The target was anaphase-promoting complex subunit 10 from Macrostomum lignano, possibly a single domain of it: MKLKAQPDYDTQRDEKEGRLRDVSDQAIWWLSSCKPGYGVQNLMSDSLATYWQSDGPQPHLVNIQFRRKTAVCSLCVYVDFKQDESYTPSKLAVKAGNHFQDLEEVESVELLEPSGWVVIDLRSGGRPRRAFILQLVVLANHQNGRDTHLRRIKVLSLAAGGGSGVGDSQQGGGASSLAIFDKIR

The starting binder was a nanobody, numbered sequentially along its chain: EVQLVESGGGLVQAGGFLRLSCELRGSISSTDPVAWFRQAPGKEREFVAGMGVRSFYAEFVKGRFTISRDNAKSTVYLQMSSLKPEDTAIYFCARPGPGGGDFFTGDFAYWGRGTQVTVSS

Co-folded model of the target and the binder:
């Protein structure tokens, strides 16, 4: 439930090493609200200096819908209390499912003055969670802030022959090695 | 206050092309996703193409249709080529509401009135 941000976490190491893949570009994203110029493109940008800023009613939502049912391992969220103060989330929930009407809360996290990557494990029984839809819910901000900032989101899935297309040649089928996330956690 | 207005439909011979337009009015971010759906007589409405930051296409139209966006004109286009009689339908543009929806099945809050596309053999 309580997670700490990891300022030194290198989300790209597992991607560069071919174990995990950010599948954000395989989904349609939309937000419950955003200030003009502070929307989804900032959540998908490699820049950590830009951010999504909400401007509507709580709770604030990030909706992520994949074209195909996708096996997801984690949701990585970059937050920075040192810069964002009252815009920084203090409580998040992740919902997942196949249709909007059957979304279930699969994880809930509390954050205390986080700065860095918050890695939210989405696996079920140690295995990647298969879903069409992920919804990130910002339930509360620090200092009772009304609006929220998030600076980047990655959705990590199995990589390296996500179908083991490279022939099952290493680490027990490559892209199926979820033990990598266990080490990070 | 959100309105979507389609135009550009019409009658065209098989193998022809059309460009559909969807004008977005009201409080619309340049990154809000917009989708095209179609409905032929006696059939369920089906996803054709969608665009947010990236574009997505139904398998049956991939390669023949291109979705694009002109933010200065608040307009999303569907460029249709190599049209077949099976493409005959009413084409709608739509977007999801803030609290959710189903982008690929069209459980959306905001819909245009549609524009008829008829492809003769």
């Amino acid at each position: 439930m309580k997670l700490k941000a990891q300022p030194d976490y290198d989300t790209q190491r597992d991607e560069k090493e071919g174990r995990l893949r950010d599948v954000s570009d395989q989904a349609i994203w939309w937000l419950s609200s955003c200030k003009p110029g502070y929307g989804v493109q900032n959540l998908m940008s490699d820049s950590l200096a830009t951010y999504w800023q909400s401007d509507g009613p709580q709770p604030h939502l990030v909706n992520i819908q994949f074209r195909r049912k996708t096996a997801v391992c984690s949701l990585c969220v970059y937050v920075d209390f040192k810069q964002d103060e009252s815009y920084t989330p203090s409580k998040l929930a992740v919902k997942a499912g196949n249709h909007f009407q059957d979304l279930e809360e699969v994880e809930s996290v509390e954050l205390l003055e986080p700065s860095g990557w918050v890695v939210i494990d989405l696996r079920s029984g140690g295995r990647p969670r298969r879903a069409f839809i992920l919804q990130l819910v910002v339930l509360a901000n620090h200092q009772n802030g009304r609006d929220t900032h998030l600076r980047r989101i990655k959705v990590l899935s199995l990589a390296a022959g996500g179908g083991s297309g490279v022939g099952d040649s290493q680490q027990g089928g490559g892209a199926s090695s979820l033990a990598i996330f266990d080490k990070i956690r | 206050e959100v309105q979507l207005v389609e135009s550009g439909g019409g009658l065209v011979q098989a193998g022809g092309f059309l460009r559909l337009s969807c004008e977005l009015r009201g409080s619309i971010s340049s990154t809000d996703p917009v989708a095209w759906f179609r409905q032929a007589p006696g059939k369920e409405r089906e996803f054709v193409a969608g665009m947010g930051v990236r574009s997505f296409y139904a398998e049956f139209v991939k390669g023949r249709f291109t979705i694009s966006r002109d933010n200065a004109k608040s307009t999303v286009y569907l460029q249709m080529s190599s049209l077949k009689p099976e493409d005959t339908a009413i084409y709608f543009c739509a977007r999801p509401g803030p609290g959710g929806g189903d982008f690929f099945t069209g459980d959306f809050a905001y819909w245009g009135r549609g524009t008829q596309v008829t492809v003769s053999s």

The site centred on the target's strand from Ala27 to Leu31, with Gln65 and Arg67 nearby and helical residues such as Asp25 and Met44 to one side. The binder's CDR1 and CDR3 met Ile28 and Trp30, while CDR2 reached Asp25 through Ile28, Met44 and Arg67. All the structures and binding outcomes here were computed, and none was measured.

With R54Y and F56T in place in CDR2, predicted binding fell. Tyr54 kept arginine's contact with the target's Asp25 and added Met44. But where Phe56 had covered the target's Gln26, Ala27 and Ile28, the small threonine only grazed Ile28 and Arg67, a loss that probably outweighed any gain.

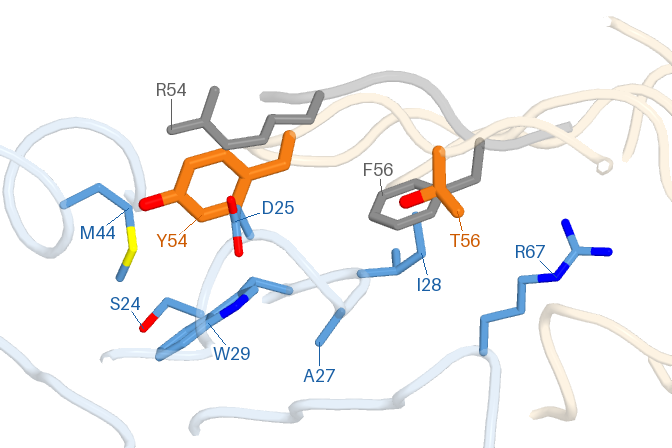
R54Y and F56T near the target's Asp25, Ile28 and Met44, with old side chains gray, new ones orange and target residues blue. Each close-up shows one of several predicted models, with close polar atoms joined by dashes; the text follows the consensus of the predictions, so the two can differ.

The variant combining Y57Q in CDR2 and F103Y in CDR3 was predicted to perform far worse than the parent sequence. Tyr57 had made a backbone hydrogen bond to the target's Arg67, and Phe103 had rested on Ile28 and bonded to Gln65. The variant could not be placed reliably, so neither substitution could be singled out.

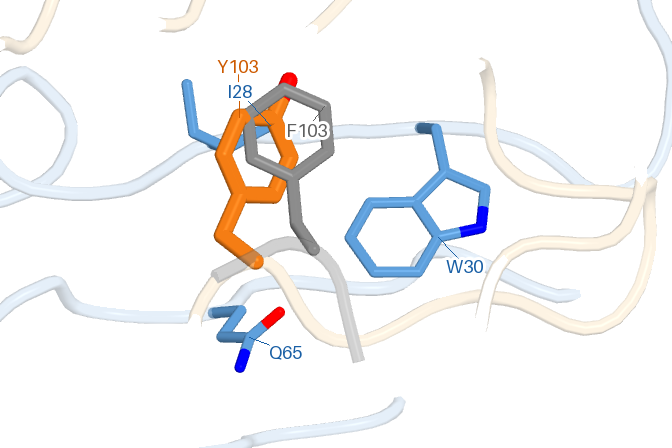
F103Y overlaid on the earlier pose, beside the target's Ile28, Trp30 and Gln65.

Following A58S in CDR2 and G101R in CDR3, the modelled complex was less stable. Both positions stayed marginal, 58 near the target's Arg67 and 101 near its Trp30, Gln65 and Phe100. The binder's Asp107 lost its hydrogen bond to the target's Gln101, perhaps because replacing a flexible glycine disturbed the loop.

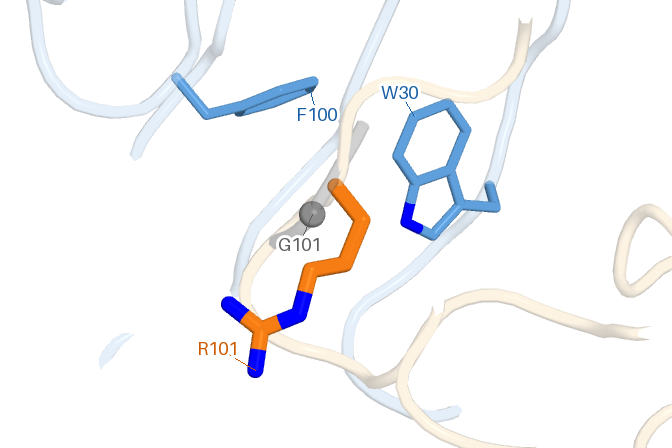
G101R beside the target's Trp30 and Phe100.

After P96M in CDR3, predicted affinity decreased. Methionine lay against the target's Trp30 as proline had, and CDR2 picked up contacts with Gln41 and Met44. However, the binder's Gly97 lost its backbone hydrogen bond to Trp30, and Pro98 left the target's Ser32. Proline's rigid ring had probably held those neighbours in position.

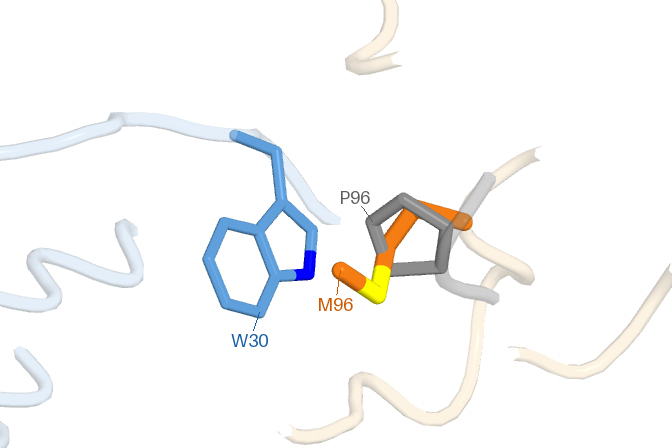
P96M beside the target's Trp30.

Given A58E, the binder was expected to bind about as strongly as before. Alanine had only brushed the target's Arg67, whereas glutamate formed a salt bridge with it. The cost of stripping water from both charges may have cancelled the attraction, and the substitution was not kept.

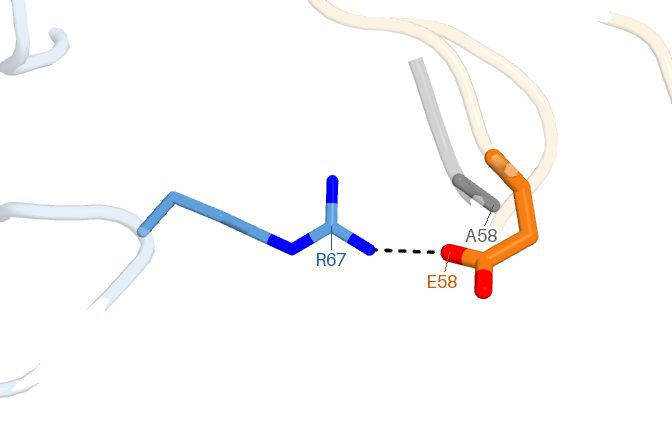
A58E beside the target's Arg67.

Y57F with P98V amounted to a downgrade in predicted binding. Phe57 retained the backbone hydrogen bond to the target's Arg67, and Val98 sat against Ser32 just as proline had. The contacts offered no explanation.

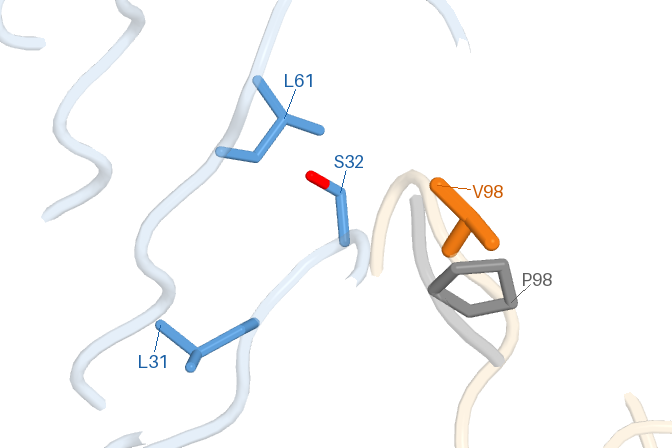
P98V near the target's Leu31, Ser32 and Leu61.

With T31S in CDR1 and Y57H in CDR2, predicted binding rose. Threonine had skimmed the target's Gly39, Val40 and Gln41, and serine skimmed the first two, while His57 preserved the backbone bond to Arg67. These small differences did not account for the gain or assign it to either substitution. Both entered the parent sequence.

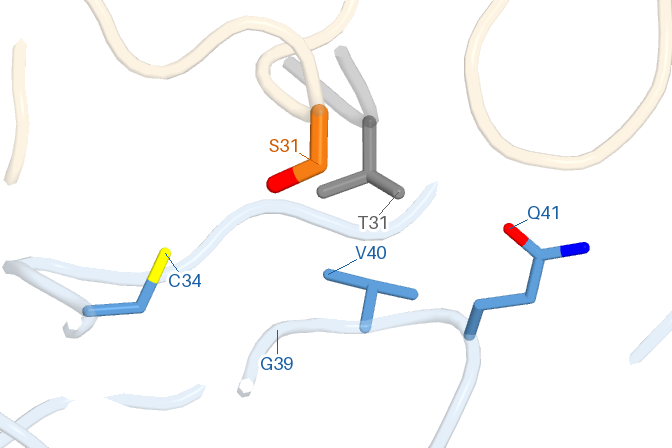
T31S near the target's Gly39, Val40 and Gln41.

The R54F variant outperformed this new parent in the predictions. Arginine had leaned on the target's Asp25 alone, while phenylalanine reached Ser24, Asp25, Trp29 and Met44. Despite the acidic neighbour, this patch apparently suited a ring that could bury itself against tryptophan and methionine. Phe54 was carried forward.

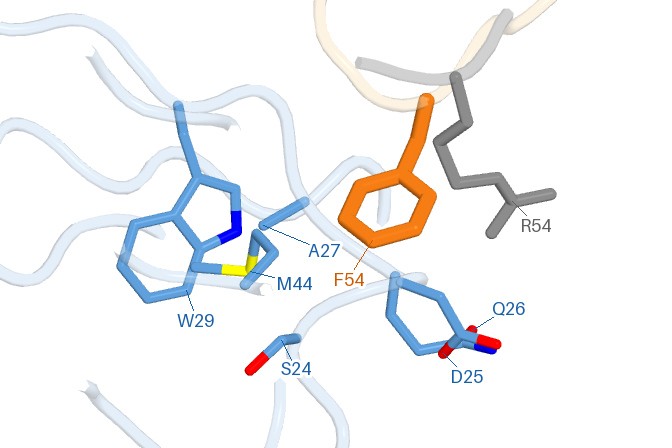
R54F among the target's Ser24, Asp25, Trp29 and Met44.

Following F56P, the computed complex was far less stable. Phenylalanine had spanned the target's Gln26, Ala27, Ile28 and Arg67, but proline reached only Ile28. The binder shifted, losing backbone hydrogen bonds from His57 to the target's Arg67 and from Gly99 to its Gln135. Proline likely both removed a broad contact surface and constrained CDR2.

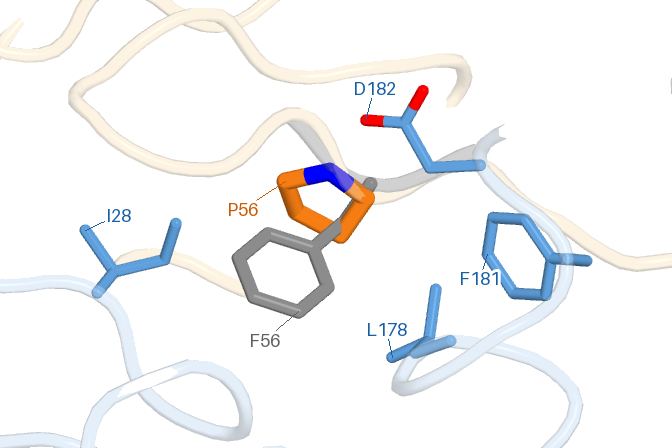
F56P, with the old binder overlaid on the new pose, near the target's Ile28, Leu178 and Phe181.

When F54R and H57Y restored two starting residues, predicted affinity dropped sharply. Arg54 touched only the target's Asp25, giving up Ser24, Trp29 and Met44, and Tyr57 merely neighboured Arg67 where histidine had bonded to it. The pose moved, and the binder's Phe56 also left Arg67. This fitted the value of Phe54, although position 57 may have contributed.

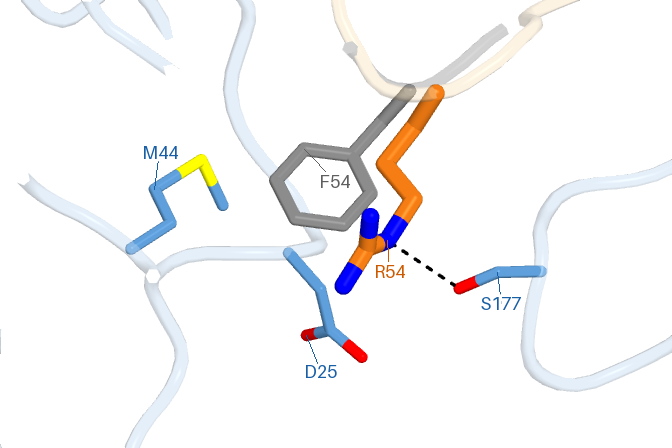
F54R, with the old binder overlaid on the new pose, near the target's Asp25 and Met44.

Carrying P33Y in CDR1, the binder was expected to bind much less strongly. Proline had nestled against the target's Ile28 and Trp30, and tyrosine kept only Ile28. The binder shifted, and its Pro98 and Gly99 lost their hold on the target's Ser32, Asn63 and Gln135. The larger ring was probably too bulky for this spot.

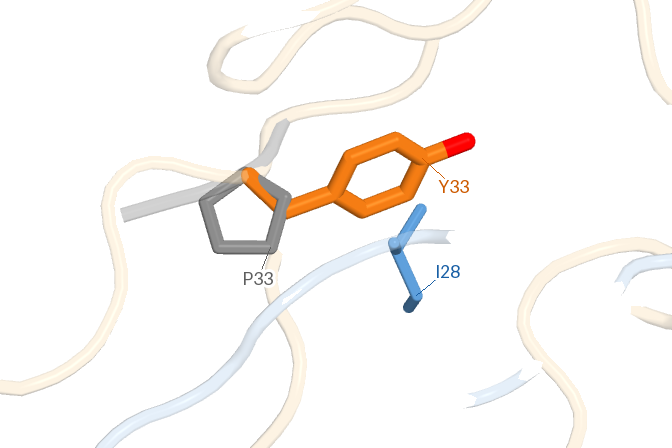
P33Y, with the old binder overlaid on the new pose, beside the target's Ile28.

F56R together with D102V was a major downgrade in predicted binding, and no dependable pose emerged. The pair removed the ring lying across the target's Gln26 to Ile28 and the CDR3 aspartate that hydrogen-bonded to Gln65. It might also have brought a positive charge close to the target's Arg67, but the effects could not be separated.

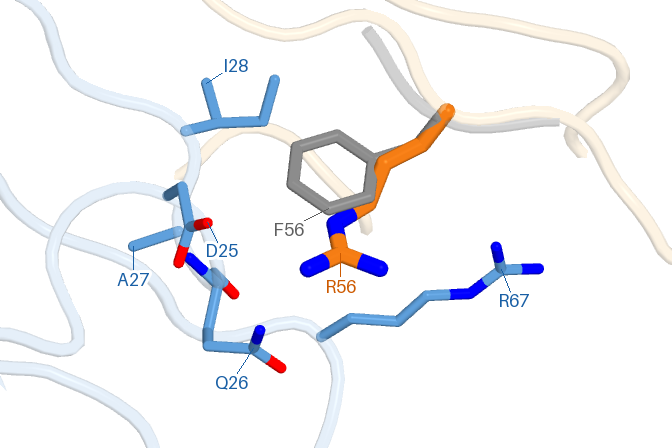
F56R overlaid on the earlier pose, near the target's Gln26, Ile28 and Arg67.

With S31Q and F104M in place, modelled binding fell steeply. Gln31 turned serine's slight contacts into hydrogen bonds with the target's Gln41 and the Val40 backbone. In CDR3, though, Phe104 had pressed against the target's Ile28, Gln65 and Arg67, and methionine scarcely reached Gln65. The binder's His57 also lost its bond to Arg67. The missing ring seemed the likelier cause.

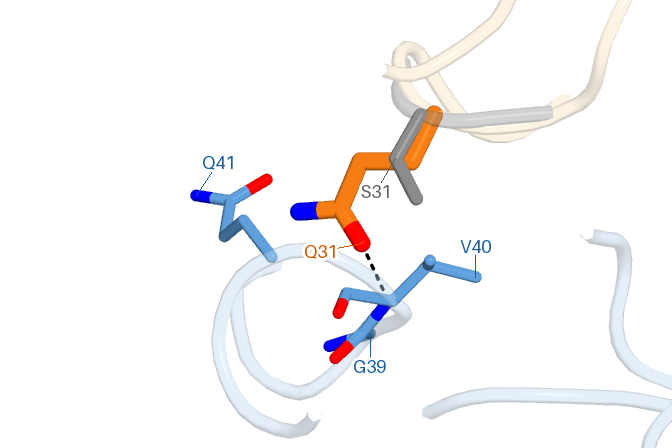
S31Q beside the target's Gly39, Val40 and Gln41.

The variant with G97W and G99E in CDR3 was predicted to perform better than the parent sequence. Both positions kept their backbone hydrogen bonds, to the target's Trp30 and Gln135 respectively. The binder's framework Phe47 now met Arg67, and its Phe108 met the target's Phe100 and Gln101, although His57 lost its bond. The benefit may therefore have come indirectly, through a resettled loop. Both substitutions were kept.

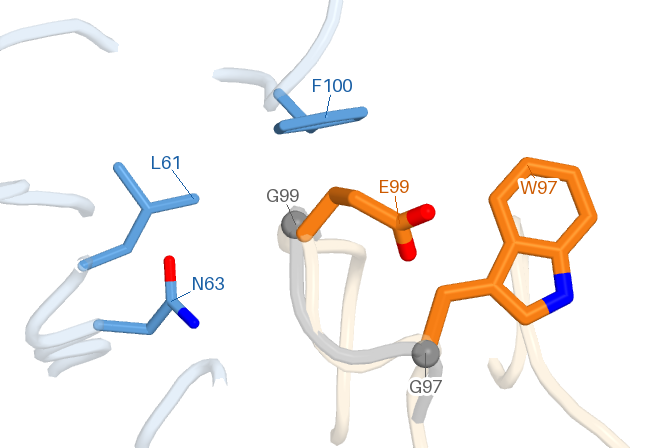
G97W and G99E near the target's Leu61, Asn63 and Phe100.

Following P33I and F56T, the modelled complex was less stable. Ile33 retained proline's contacts with the target's Ile28 and Trp30, but Thr56 held only Ile28 of phenylalanine's former partners. The pose shifted, and the binder's Phe47 and Phe108 left the target's Arg67 and Gln101. Suspicion again fell on the loss of Phe56.

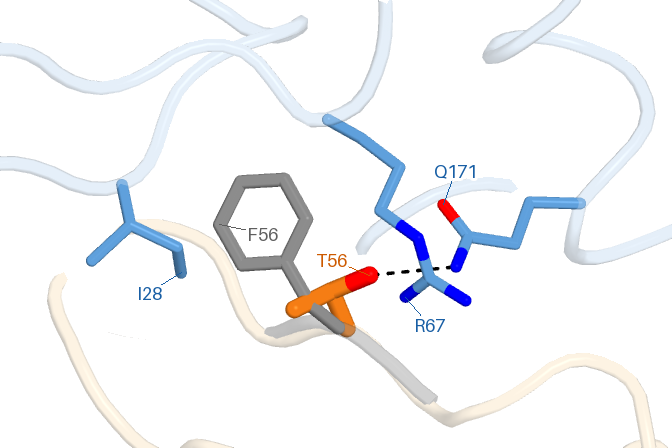
F56T, with the old binder overlaid on the new pose, near the target's Ile28 and Arg67.

After G100K in CDR3, predicted affinity was roughly maintained. Glycine had hovered near the target's Trp30, Asn63 and Phe100. Lysine settled against Phe100, and the binder's Glu99 reached the target's Leu61, but its Phe108 lost Phe100. This looked like an even trade, and the parent sequence stood.

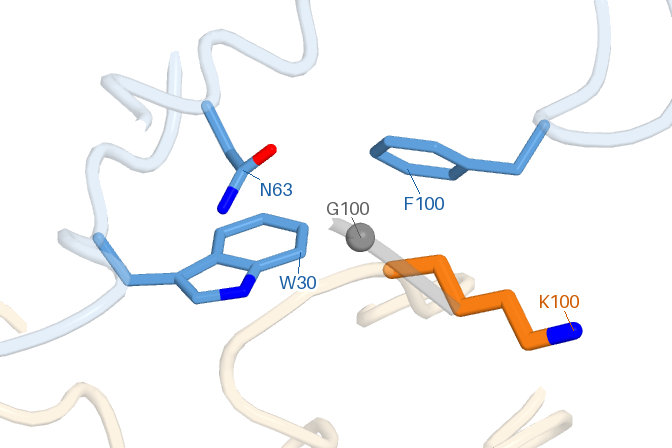
G100K near the target's Trp30, Asn63 and Phe100.

The best design carried T31S, R54F, Y57H, G97W and G99E, and was predicted to bind far better than the start, with a confidently modelled interface: EVQLVESGGGLVQAGGFLRLSCELRGSISSSDPVAWFRQAPGKEREFVAGMGVFSFHAEFVKGRFTISRDNAKSTVYLQMSSLKPEDTAIYFCARPWPEGGDFFTGDFAYWGRGTQVTVSS

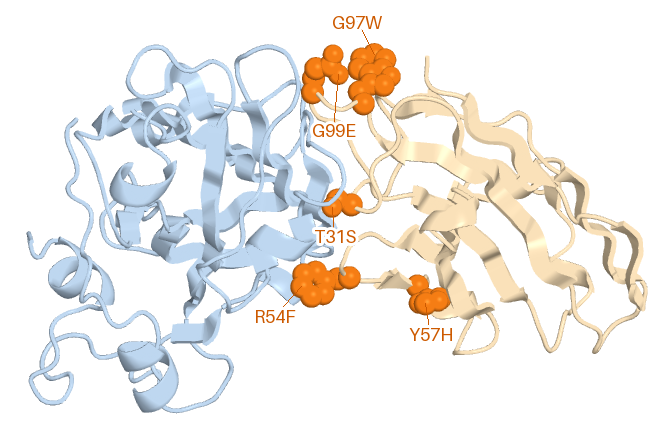
The final complex, with the target pale blue, the binder pale orange and side chains that differ from the start as orange spheres.

Overall, the predictions favored aromatic coverage of this target. The clearest case was the binder's Phe54, against the target's Trp29 and Met44. Phe56, Phe103 and Phe104 gathered around the target's Ile28, and every variant replacing one of them fared worse, though only Phe56 was changed alone. At the target's Trp30, the predictions favored compact prolines at binder positions 33 and 96. Beyond these, CDR3 supplied hydrogen bonds, mostly through backbone, to the target's Trp30, Asn63, Gln65 and Gln135, with Asp102 among the partners of Gln65. Ser31 with His57, and Trp97 with Glu99, were supported only as pairs.

The changes to avoid were a bulky ring at binder position 33, methionine at 96, arginine at 54 and giving up the ring at 56. Added charges at 58 and 100 brought no predicted gain, and new hydrogen bonds at 31 did not rescue a variant that had lost Phe104.